# Side-chain changes in a minibinder against a YtkA-like domain

Target, a YtkA-like domain-containing protein from Bacillota (possibly a single domain of it): MVRKWILAGLFLMAASLFAGCGKQETAAVKPAKMVKVQLIVPKTADAGTNIPLKAVVTQGKEKVDDADEVKFEIWKENSDKNSSMLEAKHDQHGIYTAKTVIKEPGTYTVQVHVTARKMHVMPKTDLSVN

Starting design, an 82-residue minibinder: SEEERERRREELRKHLRQNIQFIREQIELSQNNSPEAQQIKEELRQLIQEAEEFDQQEDNEYQDYNDMFDRLEKVMERFQAQ

Predicted structure:
């Protein structure tokens, strides 16, 4: 039995342990989920009253508290020439709000523009003002 | 005014390009290679090409932008549901 073989075997096992270190060489960047925005606007409102506007911004299960921009755009149906833009206030837990008053009866579109997590998402809904 | 419409159009173009770049990055990061995932990735690539051709047009209307954003979002949601 040659002592050289025993020492060489132990050295190889030690080298294997170094090579076998579970290097996660990649901080694997997973695909990001799409930001989702729930636009909450009353279906109807009376002219001249306060109208609450709300956007709930999420990404997967995360509430997005750090949107770069949240603005509500409002215009009368079949015209995008004379829209108004309202900057939203961050409340808490991914909730962004604004208030507006519409003096002229009609059908309006409310669209929220959200820029967050390198995305722009802009759902819209209708609002009837009596 | 025409100036306000052009400013709004440029803002929509900026946002469209931002979404195109985001989606392109997510396709590259995906490690799901199932046949279904590959089909949706190809659908996204084709829609991105259409969106880039749309972006080169000078007189796109607001509704055309809104339609393009909706189409991109819908396919992206299907992609992420895998």

The site spans strands and loops of the target. It includes a largely nonpolar stretch (V29, P31, A32, M34), the segment from K118 to M122, and a more polar patch where E73, D80 and Q111 accompany W75. Helix 1 of the binder runs along the first two regions, and helix 3 reaches all three. Both chains have an E73, so its owner is always specified. All structures and binding effects described here are computed predictions, not measurements. Each trial modifies the incumbent, the best design so far.

Trial 1. Q18E+Y62T is predicted to impair binding. In helix 1, Q18 rests against target K118 and M119, whereas glutamate turns to hydrogen-bond with target H120. In helix 3, threonine loses the tyrosine's contacts with target W75, D80 and Q111. Lost packing at either position could account for the result. The starting design remains the incumbent.

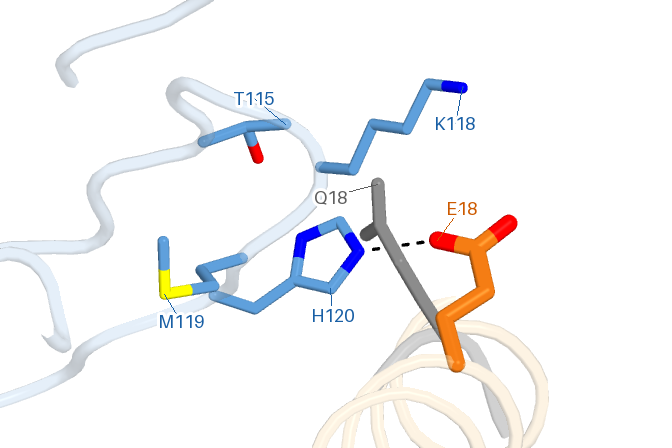
Q18E, with the old side chain in gray, the new one in orange, and target T115, K118, M119 and H120 in blue. Throughout, dashed lines are the polar contacts of just the one model drawn; some don't hold up in repeat predictions, and the text doesn't count them.

Trial 2. L29K+E77Q scores about level with the incumbent and is not adopted. Lysine gives up the leucine's contact with target V29 and P31, and glutamine loses a marginal approach to target K36. Binder E73 meanwhile gains contact with target M34. The lost interactions appear to be minor or compensated.

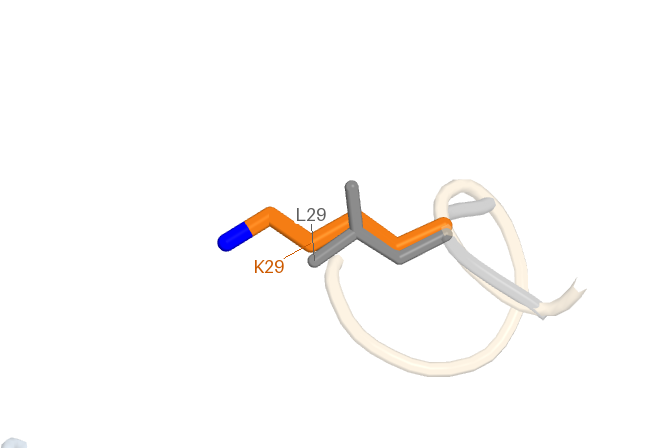
L29K, with the old binder laid onto the new pose and no target residue near enough to draw.

Trial 3. N66R is predicted to improve binding. The helix 3 asparagine hydrogen-bonds to target Q111 and touches K124. Arginine keeps that bond, lies against target W75 and M122, and forms salt bridges with target E73 and D80, while binder R8 loses its own bridge to target E73. A long, positively charged side chain seems well matched to this acidic and aromatic patch. N66R is carried forward.

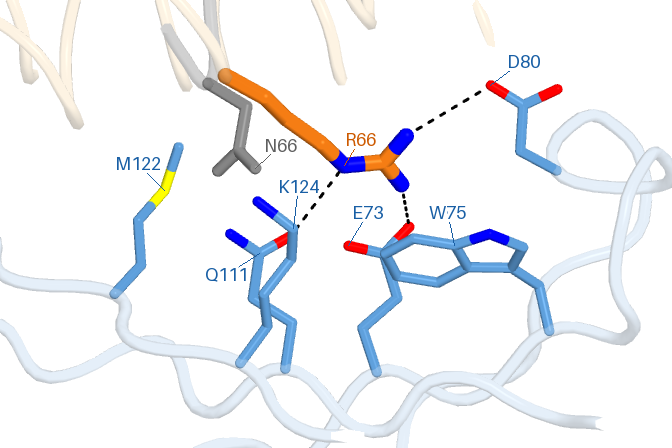
N66R with target E73, W75, D80, Q111, M122 and K124.

Trial 4. For R8E+N19L, the predicted effect is strongly negative, and the pair is discarded. In the incumbent, R8 of helix 1 contacts target S83 and M85, and N19 hydrogen-bonds to the backbone of target H120. The variant cannot be placed reliably, so its contacts are unknown. Leucine's side chain cannot make that bond, and glutamate may be repelled by the acidic patch.

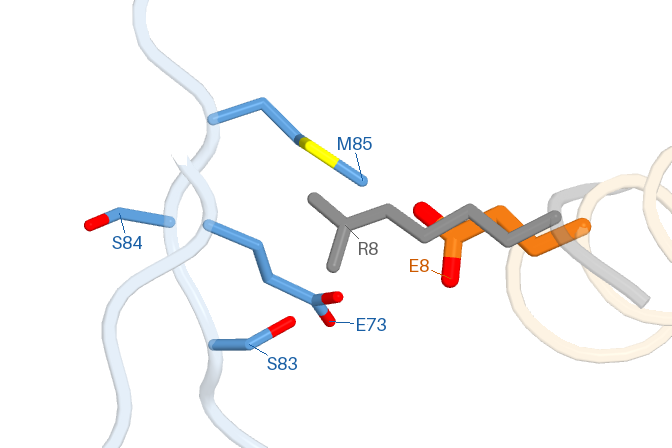
R8E with target E73, S83, S84 and M85.

Trial 5. N19R+Q31V scores far below the incumbent, which is retained. The model gives no dependable bound arrangement. Because Q31 lies in a binder loop without lasting target contact, the likelier cause is position 19, where arginine may be too long to reproduce the bond to the target H120 backbone.

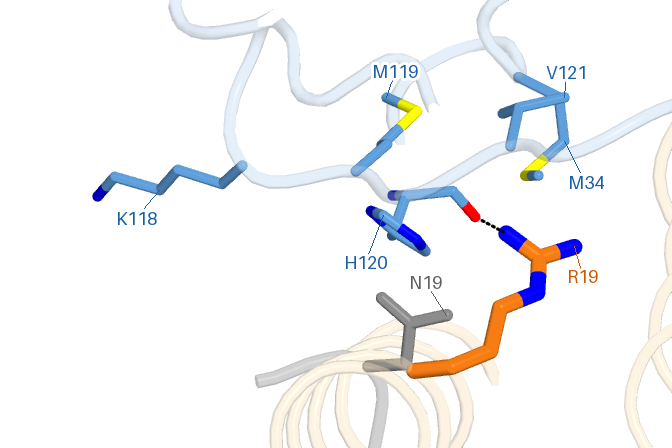
N19R with target M34 and K118 to V121.

Trial 6. F22R+F69W is expected to reduce affinity sharply and is dropped. In helix 1, F22 covers target A32 and M119; arginine keeps only M119, and binder Q26 and Q80 also lose interactions with A32. In helix 3, tryptophan meets target H120 and M122 just as F69 does. A charge on a nonpolar surface is a plausible cause, although the larger ring may contribute.

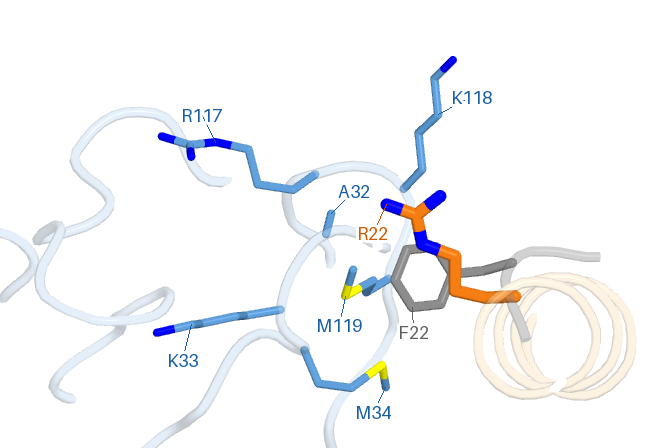
F22R with target A32 to M34 and R117 to M119.

Trial 7. The binder changes F22H+E73D are predicted to impair binding. Histidine contacts target M34 in place of A32 and M119. The shorter aspartate in helix 3 loses target M34 but retains V121 and the bond to the M122 backbone. The binder shifts, gaining hydrogen bonds to target H120 while its Q26 stops packing against P31 and A32. Poorer coverage of the nonpolar loop may outweigh the new bonds. Neither change is kept.

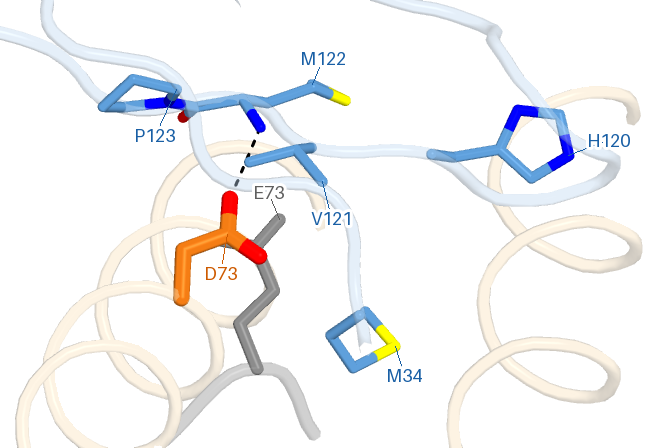
Binder E73D with target M34 and H120 to P123.

Trial 8. R66Y has a large negative predicted effect. Tyrosine hydrogen-bonds to target E73 and still touches M122, but the arginine's salt bridges and its contacts with target W75 and Q111 disappear. Binder R8 recovers its bridge to target E73, evidently without making up the difference. This single change suggests that charge and reach matter at position 66, and arginine stays.

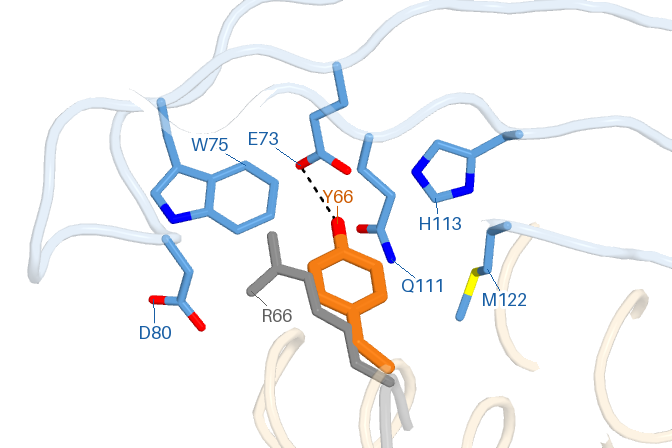
R66Y with target E73, W75, D80, Q111, H113 and M122.

Trial 9. R8Q+Q26F leaves predicted binding essentially unchanged. Glutamine loses the hydrogen bonds of R8 to target S83, but binder R5 takes up interactions with target E73, D80 and S83. Further along helix 1, phenylalanine trades a bond to the target A32 backbone for packing across A32, K33 and M34, while binder Q80 loses A32 and K33. These exchanges may roughly cancel, and the incumbent stands.

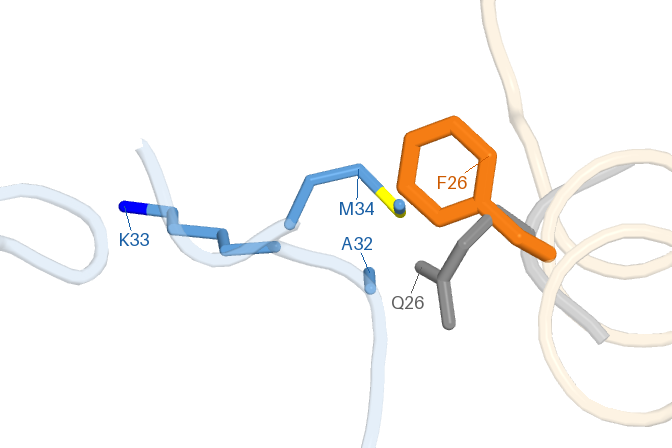
Q26F with target A32, K33 and M34, the old binder laid onto the new pose.

Trial 10. Q18M+Y62F is expected to enhance affinity. Where glutamine only grazes target T115 and K118, methionine settles against both and against M119. Phenylalanine, lacking the hydroxyl, gives up a hydrogen bond to target E73 and lies against D80 and K81. Binder R8 now pairs with target E73 and binder H15 bonds to H120, although binder E73 loses V121 and M122. Fuller nonpolar packing at position 18 may help, but the contributions are not separated. Both changes are carried forward.

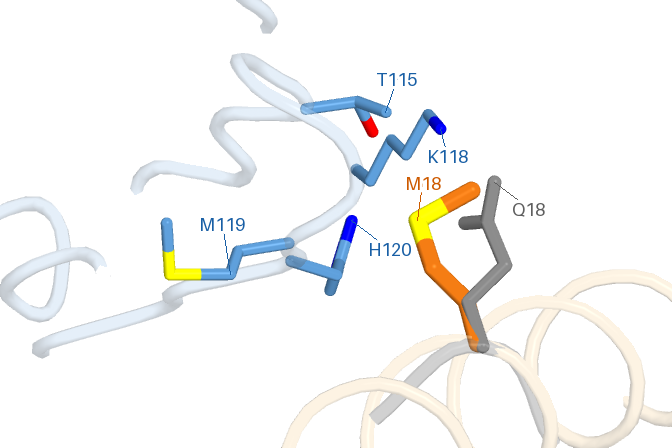
Q18M with target T115, K118, M119 and H120, the old binder superposed on the new pose.

Trial 11. E73L+M76L, in binder helix 3, scores above the incumbent. The binder's glutamate contacts only target M34, whereas leucine reaches V121 too. Position 76 stays on M34, and binder E77 gains contact with target K36. Replacing a carboxylate with a hydrocarbon beside nonpolar residues is a reasonable explanation, though L76 may share the credit. Both leucines enter the incumbent.

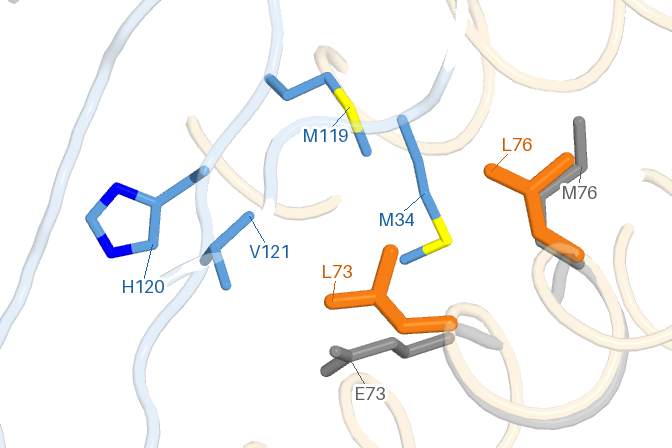
Binder E73L+M76L with target M34, M119, H120 and V121.

Trial 12. N19S+R66H is predicted to impair binding severely and is rejected. No trustworthy placement emerges, so only the old contacts offer guidance. Serine may be too short to reach the target H120 backbone as N19 does. Histidine, shorter than arginine and mostly neutral, is unlikely to preserve the salt bridge to target D80 or the span across W75, Q111 and K124.

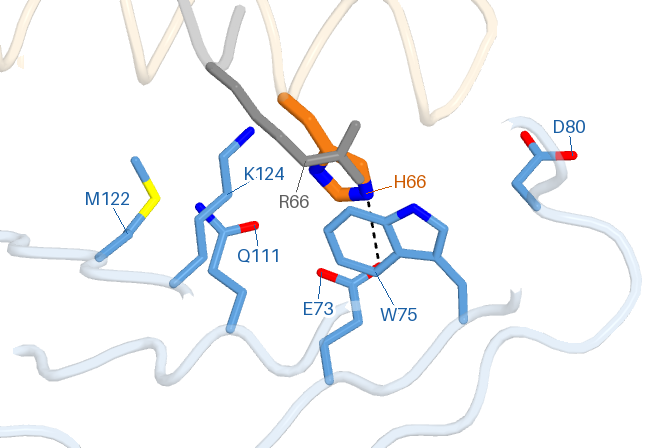
R66H with target E73, W75, D80, Q111, M122 and K124.

Trial 13. The predicted effect of F62L+Y65F is neutral, and the incumbent is kept. Leucine only brushes target D80, where phenylalanine lies against D80 and K81, and binder R66 loses target K124. Position 65, also in helix 3, stays at the margin of target M122. Neither the ring at 62 nor the hydroxyl at 65 appears essential.

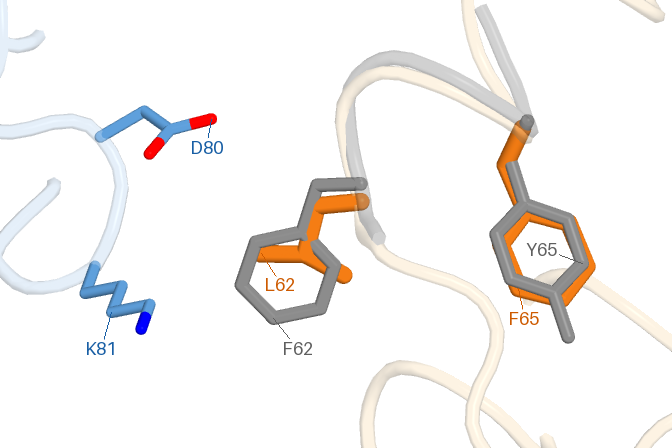
F62L+Y65F with target D80 and K81.

Trial 14. N19W+L29V is expected to reduce affinity greatly and is set aside. Tryptophan rests on target M119 and forfeits the bond to the H120 backbone. The binder moves, losing the contact of its L12 with target M122 and the bond of its H15 to H120. Since the new valine preserves the leucine's contacts with target V29 and P31, the bulky ring at 19 is the more probable cause.

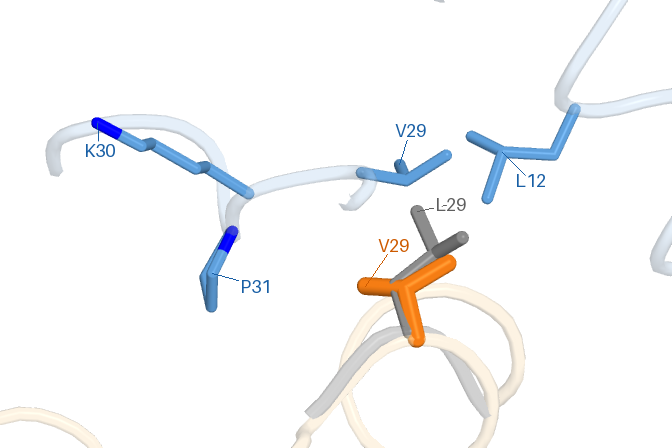
Binder L29V with target L12, V29, K30 and P31, the old binder laid onto the new pose.

Trial 15. F22H+F62V scores below the incumbent and is not retained. F22 spans target A32, M34, K118 and M119, but the smaller, more polar histidine holds only M119. Valine makes no lasting target contact, and binder R66 no longer packs against target D80 or K124. The tolerance of leucine at 62 points toward F22H, although valine may carry its own cost.

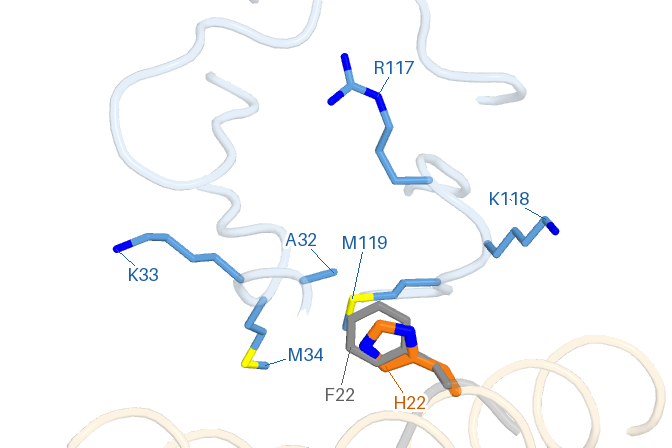
F22H with target A32 to M34 and R117 to M119.

Trial 16. M18L makes no appreciable difference to predicted binding. Leucine retains target K118 and M119 but not T115, suggesting that either nonpolar side chain serves and that the T115 contact is dispensable. Methionine stays.

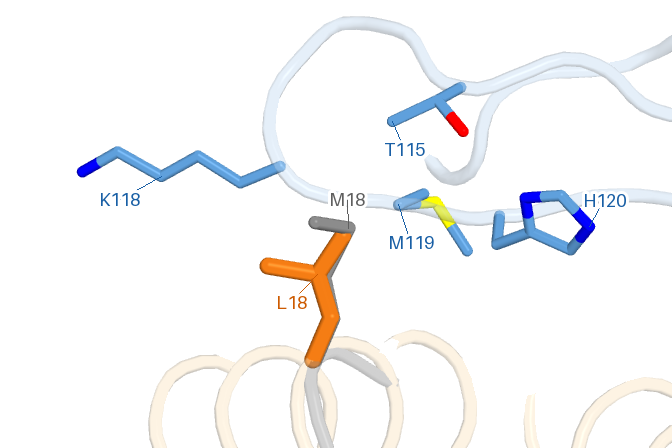
M18L with target T115, K118, M119 and H120.

Trial 17. For R5Y+E77V, the predicted effect is negative. Early in helix 1, tyrosine touches target K81 as arginine does. In helix 3, valine keeps target M34 but loses the glutamate's salt bridge to K36, and binder F22, F62 and R66 also shed some packing. The lost bridge may matter; the neutral result with E77Q in trial 2 comes from a design in which it had not formed. Neither change is adopted.

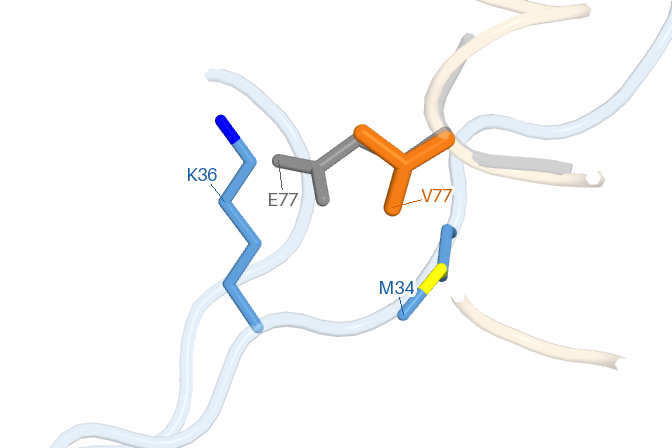
E77V with target M34 and K36.

The best design is the incumbent from trial 11, carrying Q18M+Y62F+N66R+E73L+M76L. It scores far above the starting design, and its interface is predicted with confidence.

Final design: SEEERERRREELRKHLRMNIQFIREQIELSQNNSPEAQQIKEELRQLIQEAEEFDQQEDNEFQDYRDMFDRLLKVLERFQAQ

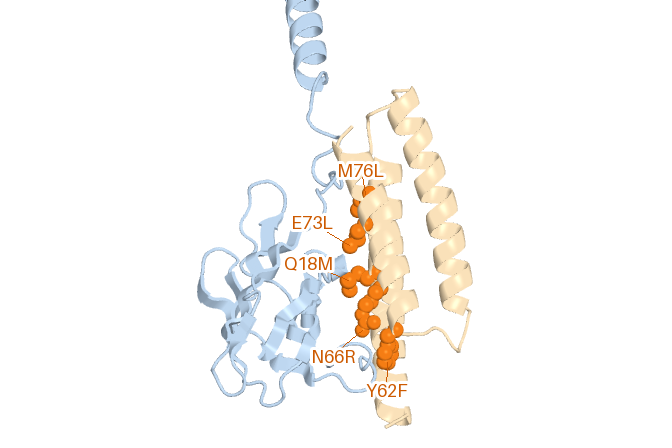
The final complex, with the target in pale blue, the binder in pale orange, and side chains that differ from the start as orange spheres.

The predictions favor a binder that combines specific polar anchors with nonpolar packing. The clearest preference is arginine at binder position 66, reaching target D80, W75 and Q111; asparagine and tyrosine both score below it. Asparagine at 19, bonded to the target H120 backbone, also appears important: every variant that replaces it fares far worse, although each carries a second change.

Around target A32, M34, M119 and V121, the predictions favor phenylalanine at binder position 22, methionine or leucine at 18, and the leucine pair at 73 and 76. Glutamate at 77, opposite target K36, seems worth keeping. Position 62 accepts phenylalanine or leucine, and positions 8, 26, 29 and 65 show some latitude. The changes to avoid, judged mostly from paired trials, are replacement of binder N19 or R66, charged or polar residues at 22, and short, branched side chains at 62.